# A nanobody against a PadR family regulator, mutation by mutation

The most distinctive residue at this site is a leucine that offers a binder its backbone for hydrogen bonding. It sits on a strand of the target, a PadR family transcriptional regulator from a Candidatus Bathyarchaeota archaeon. All structures and binding outcomes here are computer predictions, not measurements.

Target: MKPELKPTVQERSLKAFLDLAILCALTDHPMTGYEINRLFLKKHRIFIGPSTIYSKLTSMERKGWIECIRNKAGRVYGLTEKGRKIAAKMADITREIQGFIRIMLKCRD

Starting nanobody: QVQLQESGGGLVQAGGSLRLSCAASGRTFSLKQMGWFRQAPGKEREFVATIFLKGGYTYYTDSVKGRFTISRDNAKNTVYLQMNSLKPDDTAVYYCAAAERYYSGGTRPRQYDYWGQGTQVTVSS

A model of the two together, with the target as the first chain:
């Protein structure tokens, strides 16, 4: 991959699959939106704006994938049973995404 | 596999305190959540408190908030329940529970994979 395309592709991909990335982040323990963003920065070197993270968390909560656990630390999000089931299928979801992207971006001679 | 052993139960007068311990052994690295449930005679097992082992967040049923504190000792795979201002209504068998996957809330017995044998707590008036 050419160096000038690499940072753009990574950031676009994280944003495009942000809900799935958040599900993966929440697999081991619940987190605040701040902790999720710190994880993305540490793991991928990508900063996602706070409003984008919280908008996605709100959307995912409405879909029943995550739930807010309120305590002294504020709004802490954890996986529901539905969210856990989706996370368990992530290997299959990844294969489907890879397959579609290969078709969609296949340039003809 | 994981084994759980409770200790610290007993008889105490109302207003008194007890500290329950739950020692986990076996494949404890895989655990994500531990909690306490209790069961009084003729009643269903009910949620008391839970702790998410990574992150350290805690959650309590309303009737014990401010009186009970769940905590852990990471070095020894032990979870504690400090019970203060005990009431006769707190009389029950207290069970330690652990799960390899956490769920939001963690308040339902079926969300836990491993259970201890229970320890009796009796609060006299």
């Amino acid at each position: 991959m050419k160096p000038e395309l690499k940072p753009t592709v990574q950031e676009r991909s994280l944003k495009a699959f942000l809900d799935l990335a958040i599900l993966c982040a929440l697999t081991d323990h619940p987190m605040t939106g701040y902790e999720i963003n710190r994880l993305f920065l540490k793991k991928h070197r990508i900063f996602i704006g706070p409003s984008t993270i919280y908008s996605k968390l709100t959307s995912m909560e409405r879909k029943g994938w995550i739930e807010c656990i309120r305590n002294k630390a504020g709004r802490v999000y954890g996986l529901t049973e539905k969210g856990r089931k989706i996370a368990a299928k992530m290997a299959d979801i990844t294969r489907e995404i890879q397959g579609f992207i290969r078709i969609m971006l296949k340039c003809r001679d | 596999q994981v084994q759980l052993q409770e200790s610290g139960g007993g008889l105490v007068q109302a207003g008194g305190s007890l500290r329950l311990s739950c020692a986990a052994s076996g494949r404890t690295f895989s655990l994500k959540q531990m909690g306490w449930f209790r069961q009084a005679p003729g009643k269903e097992r009910e949620f008391v408190a839970t702790i998410f082992l990574k992150g350290g967040y805690t959650y309590y049923t309303d009737s014990v908030k401010g009186r009970f504190t769940i905590s852990r000792d990471n070095a020894k795979n032990t979870v504690y329940l400090q019970m203060n201002s005990l009431k006769p209504d707190d009389t029950a068998v207290y069970y330690c529970a652990a799960a390899e996957r956490y769920y939001s809330g963690g308040t339902r017995p079926r969300q836990y994979d491993y259970w201890g044998q229970g320890t009796q707590v009796t609060v006299s008036s």

Numbering runs sequentially along each chain, without an antibody scheme. The leucine is the target's Leu79, flanked by a loop carrying Asp28, His29 and Pro30 and a helix carrying Glu81 and Arg84. Each mutant is built from and compared with the template, meaning the best design so far.

## CDR3 at the target's strand

The first mutant combines Y102T and S104G. The binder's Tyr102 lies along the target's Asp28, His29 and Pro30 and hydrogen bonds to the backbones of Leu26 and Leu79, while its own backbone bonds to Arg84. The binder's Ser104 touches the target's Glu67, Ile69 and Gly78 and pairs backbone to backbone with Leu79.

The pair ranks worse, and no reliable binding pose emerges. Threonine probably cannot reach as far as tyrosine, and glycine may loosen the loop, but their effects cannot be separated.

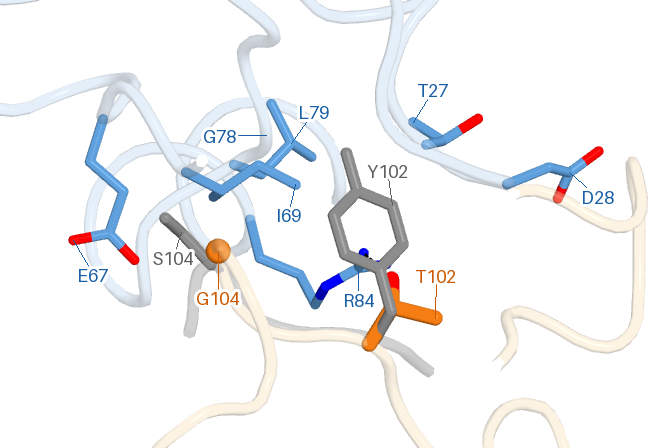
Y102T and S104G near the target's Asp28, Glu67, Leu79 and Arg84, with old side chains gray, new ones orange and target residues blue. Throughout, dashed lines are the polar contacts of just the one model drawn; only those that persist from model to model count as bonds in the text.

S104F puts a large ring in place of that serine beside the target's Gly78. Predicted binding is about the same. The phenylalanine spreads over the target's Pro30, Glu67, Cys68, Ile69, Val76, Tyr77 and Gly78, but the backbone bond to Leu79 goes, and the binder's Phe52 and Tyr103 lose some contact. Gains and losses seem to cancel.

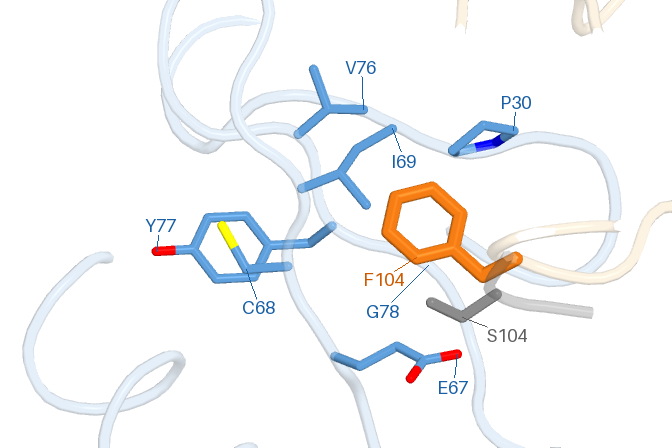
S104F with the target's Pro30, Glu67, Ile69, Val76 and Gly78.

Y102W changes the tyrosine that bridges the backbones of the target's Leu26 and Leu79. It ranks far worse, with no dependable placement of the nanobody. Tryptophan is aromatic too, but it is bulkier and lacks the hydroxyl, so it likely cannot reproduce the same fit.

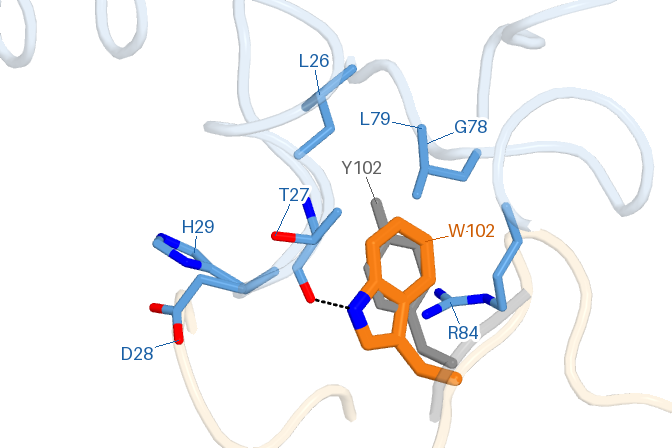
Y102W with the target's Leu26, Asp28, His29, Leu79 and Arg84.

## The histidine loop and the strand beside it

K54Y replaces a CDR2 lysine resting against the target's His29. The predicted effect is positive, and this mutant becomes the template. Tyr54 still touches His29, and a ring plausibly suits the flat histidine better than a flexible, charged chain does.

Other contacts shift too. The binder's Arg108 gains a salt bridge to the target's Glu81, and Tyr57 reaches the target's Ile69 while losing its hydrogen bond to Glu35. The binder's Lys32 and Phe52 let go of the target's Asp28 and Pro30, respectively. The benefit may therefore not be purely local.

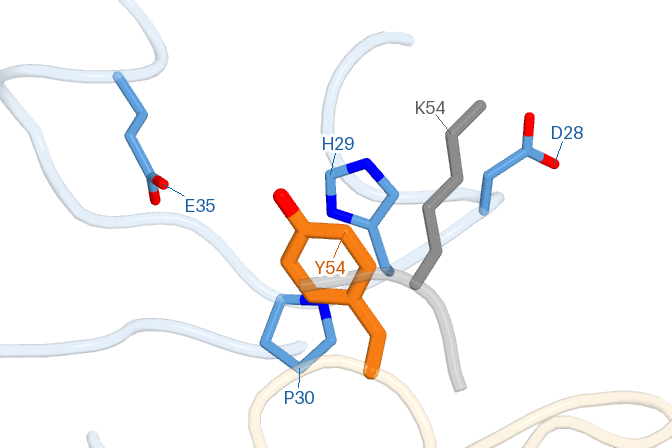
K54Y with the target's Asp28, His29, Pro30 and Glu35.

G105E adds an acid at a CDR3 glycine that has no lasting contact with the target. The mutant is predicted to bind far worse, and its pose is uncertain. Repulsion from the target's nearby Glu67 or lost loop flexibility could be responsible in this template, though no contacts are available to confirm either.

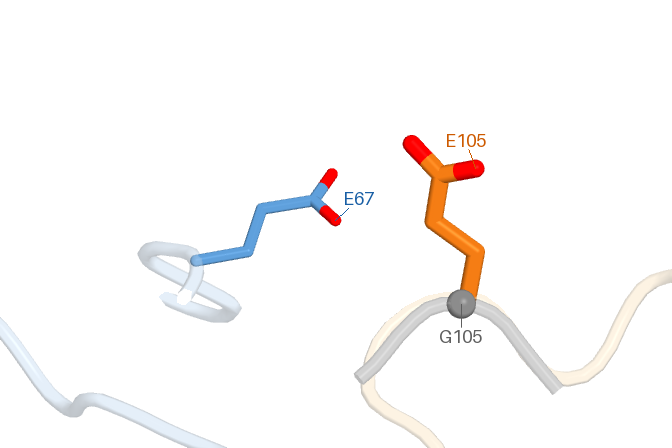
G105E, laid onto the template's pose, with the target's Glu67.

S104A removes the serine hydroxyl, which in this template hydrogen bonds to the target's Glu67 next to Gly78. The modelled interaction gets stronger, and the mutation is carried forward. Ala104 still touches the target's Glu67 and Gly78 and keeps the backbone bond to Leu79. The hydroxyl appears dispensable, perhaps because a plain methyl fits against the strand without having to shed bound water.

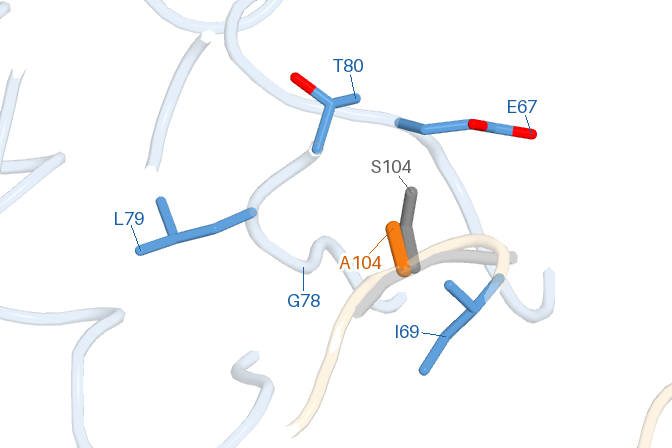
S104A with the target's Glu67, Ile69, Gly78 and Leu79.

Y102R puts a positive charge where the tyrosine contacts the target's Leu26, Asp28, His29, Pro30, Leu79 and Arg84. The predicted effect is strongly negative, and the complex has no trustworthy pose. Arginine offers length and hydrogen bond donors, but probably cannot fill the space as the ring does. Its charge would also lie near the target's Arg84.

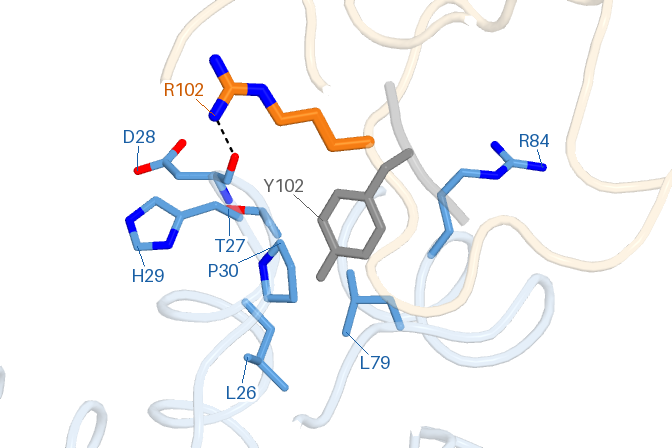
Y102R with the target's Leu26, Asp28, Pro30, Leu79 and Arg84.

## The CDR2 patch and its CDR3 neighbor

Y54A cuts the ring lying against the target's His29 down to a methyl. This mutant ranks worse. Alanine still touches His29 but presumably covers less of it. Together with the lysine result, this suggests that a broad ring is useful here.

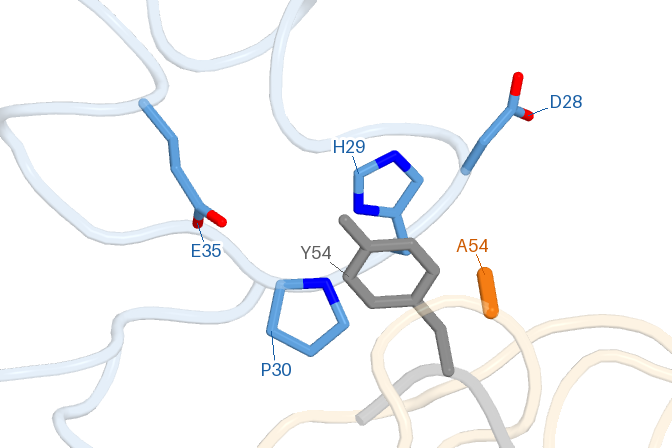
Y54A with the target's Asp28, His29, Pro30 and Glu35.

Y57M alters a CDR2 tyrosine that leans on the target's Val76. The swap is predicted to be harmless, with no real gain, so the template keeps tyrosine. Methionine touches the target's Pro30, Ile69 and Val76. This patch is nonpolar, which may be why a flexible hydrophobic chain serves about as well as a ring.

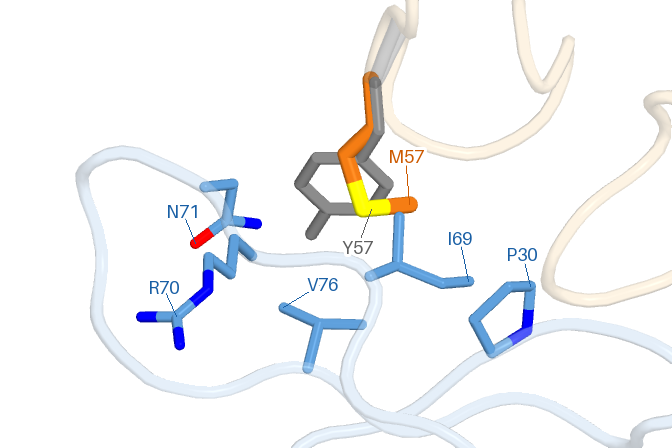
Y57M with the target's Pro30, Ile69, Arg70 and Val76.

The next mutant pairs F52I with G105E. The binder's Phe52 contacts the target's Pro30 and Ile69, while Gly105 only grazes Glu67. The pair is predicted to bind better, and both mutations enter the template.

Ile52 keeps Pro30 but leaves Ile69, and the binder's Tyr57 now reaches Pro30 as well. Glu105 lies against the target's Glu67 despite their shared negative charge. The contacts do not explain the gain, and neither mutation can take the credit. G105E alone ranked far worse when the binder had Phe52 and Ser104, so its effect seems to depend on the surrounding sequence.

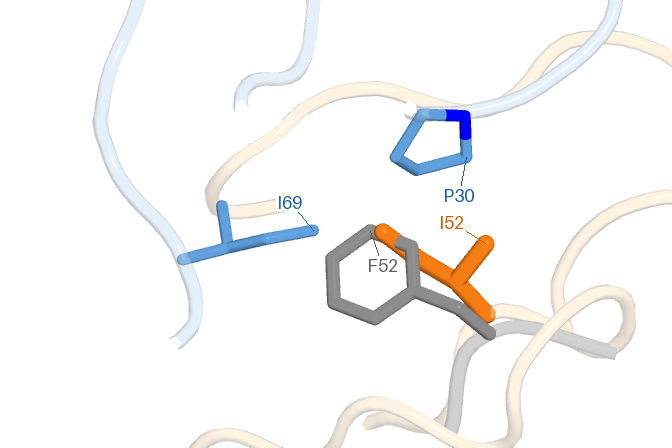
F52I with the target's Pro30 and Ile69.

## The center of CDR3

Y102W now comes with E105G. The tyrosine still bonds to the backbones of the target's Leu26 and Leu79, and the glutamate sits against Glu67. The modelled interaction gets much weaker, with no convincing pose. Tryptophan alone had a similar effect earlier and could account for this, so we learn little about the return to glycine.

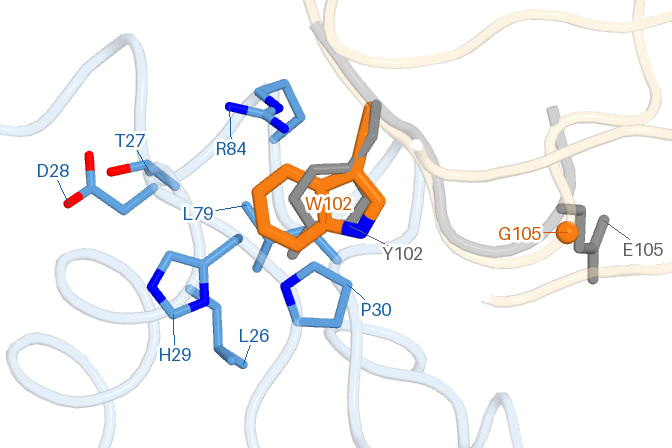
Y102W and E105G, with the target's Leu26, Asp28, His29, Leu79 and Arg84.

A104T enlarges the alanine that touches the target's Gly78 and pairs with the Leu79 backbone. It ranks far worse. Threonine hydrogen bonds to the target's Glu67 and touches Ile69 and Gly78, but the Leu79 bond is lost. The binder's Tyr103 also leaves the target's Arg84, and Glu105 leaves Glu67.

Branching so close to the backbone likely pushes the loop off the strand. Phenylalanine gave up the same backbone bond, but it covered a much wider surface, which may have compensated.

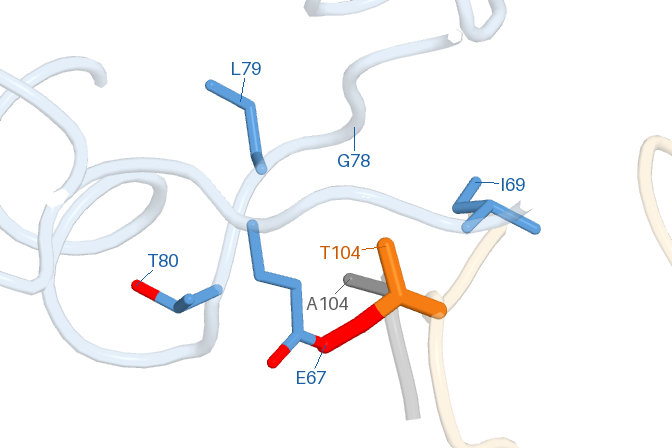
A104T with the target's Glu67, Ile69, Gly78 and Leu79.

## CDR3 at the helix and loop

R108K shortens the arginine that forms a salt bridge with the target's Glu81. The predicted effect is neutral, and the template stands. Lysine makes no persistent contact, and the binder's Gln111 loses its hydrogen bond to Glu81 too. These links probably contribute little, as is common for polar contacts that compete with water.

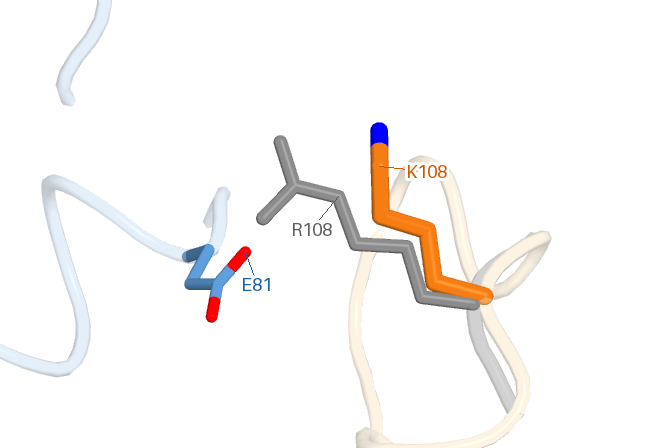
R108K with the target's Glu81.

Y54W and Y102K arrive together, changing the ring against the target's His29 and the ring between Leu26 and Leu79. The combination is predicted to be very harmful, and no reliable pose is found. Given the other substitutions at 102, lysine is the likelier cause, but tryptophan at 54 is never tested alone.

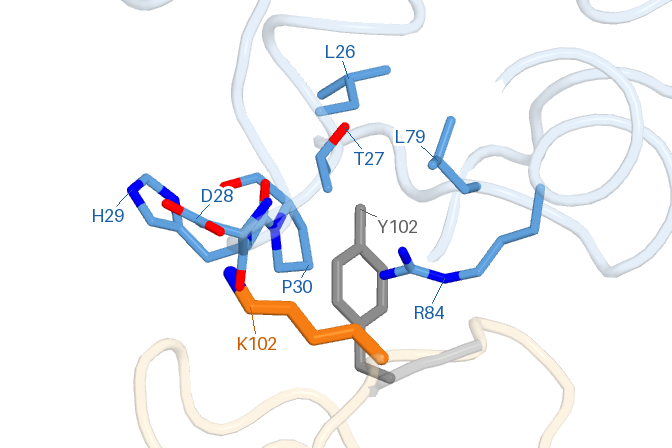
Y102K, laid onto the template's pose, with the target's Leu26, His29, Leu79 and Arg84.

P109A replaces a CDR3 proline that has no regular contact with the target. It ranks about level with the template and is not kept. Alanine also stays clear of the target, while the binder's Arg108 loses its salt bridge to the target's Glu81. The proline may help position that arginine, with little consequence for predicted binding.

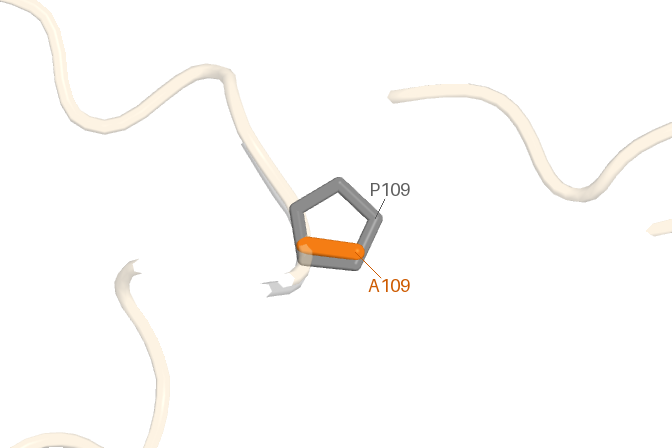
P109A, with no target residue close enough to be drawn.

R108K and P109A together change the arginine paired with the target's Glu81 and the noncontacting proline beside it. The modelled interaction is essentially unchanged. Neither new residue holds a contact, and the binder's Gln111 again loses Glu81. As with the single mutants, this edge appears tolerant.

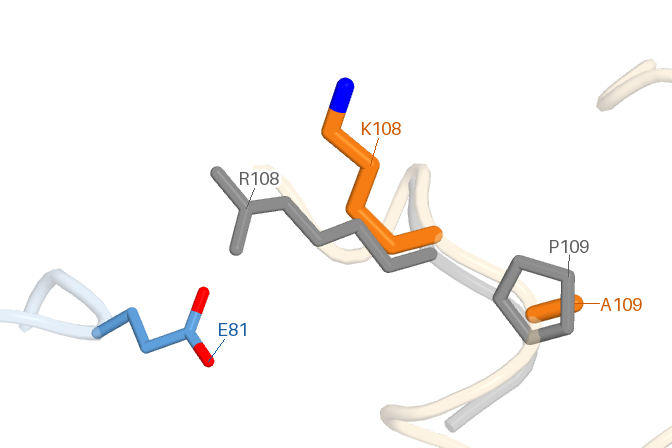
R108K and P109A with the target's Glu81.

## What this target wants from a binder

The best design carries F52I, K54Y, S104A and G105E. It ranks far better than the starting nanobody, and its interface is predicted with confidence.

Final nanobody: QVQLQESGGGLVQAGGSLRLSCAASGRTFSLKQMGWFRQAPGKEREFVATIILYGGYTYYTDSVKGRFTISRDNAKNTVYLQMNSLKPDDTAVYYCAAAERYYAEGTRPRQYDYWGQGTQVTVSS

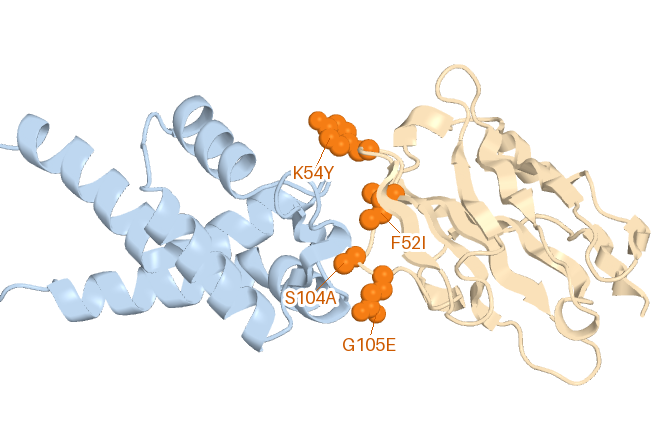
The whole final complex, with the target pale blue, the binder pale orange and side chains that differ from the start as orange spheres.

The predictions favor an interface centered on the binder's Tyr102, with its ring along the target's Asp28 to Pro30 loop and hydrogen bonds to the Leu26 and Leu79 backbones. Every mutant that replaces it ranks lower. At binder position 104 they favor alanine, small enough to preserve backbone pairing with the target's Leu79.

In CDR2, they favor tyrosine at 54 against the target's His29, over lysine or alanine. Nonpolar side chains at 52 and 57 cover the target's Pro30, Ile69 and Val76, with tyrosine and methionine about equal at 57. Ile52 and Glu105 are supported only as a pair, alongside Ala104. The binder's Arg108, Arg110 and Gln111 meet the target's Glu81, but the links from 108 and 111 look optional.

The predictions argue against a bulkier or positively charged residue at 102, a branched one like threonine at 104, and adding Glu105 without regard to its neighbors.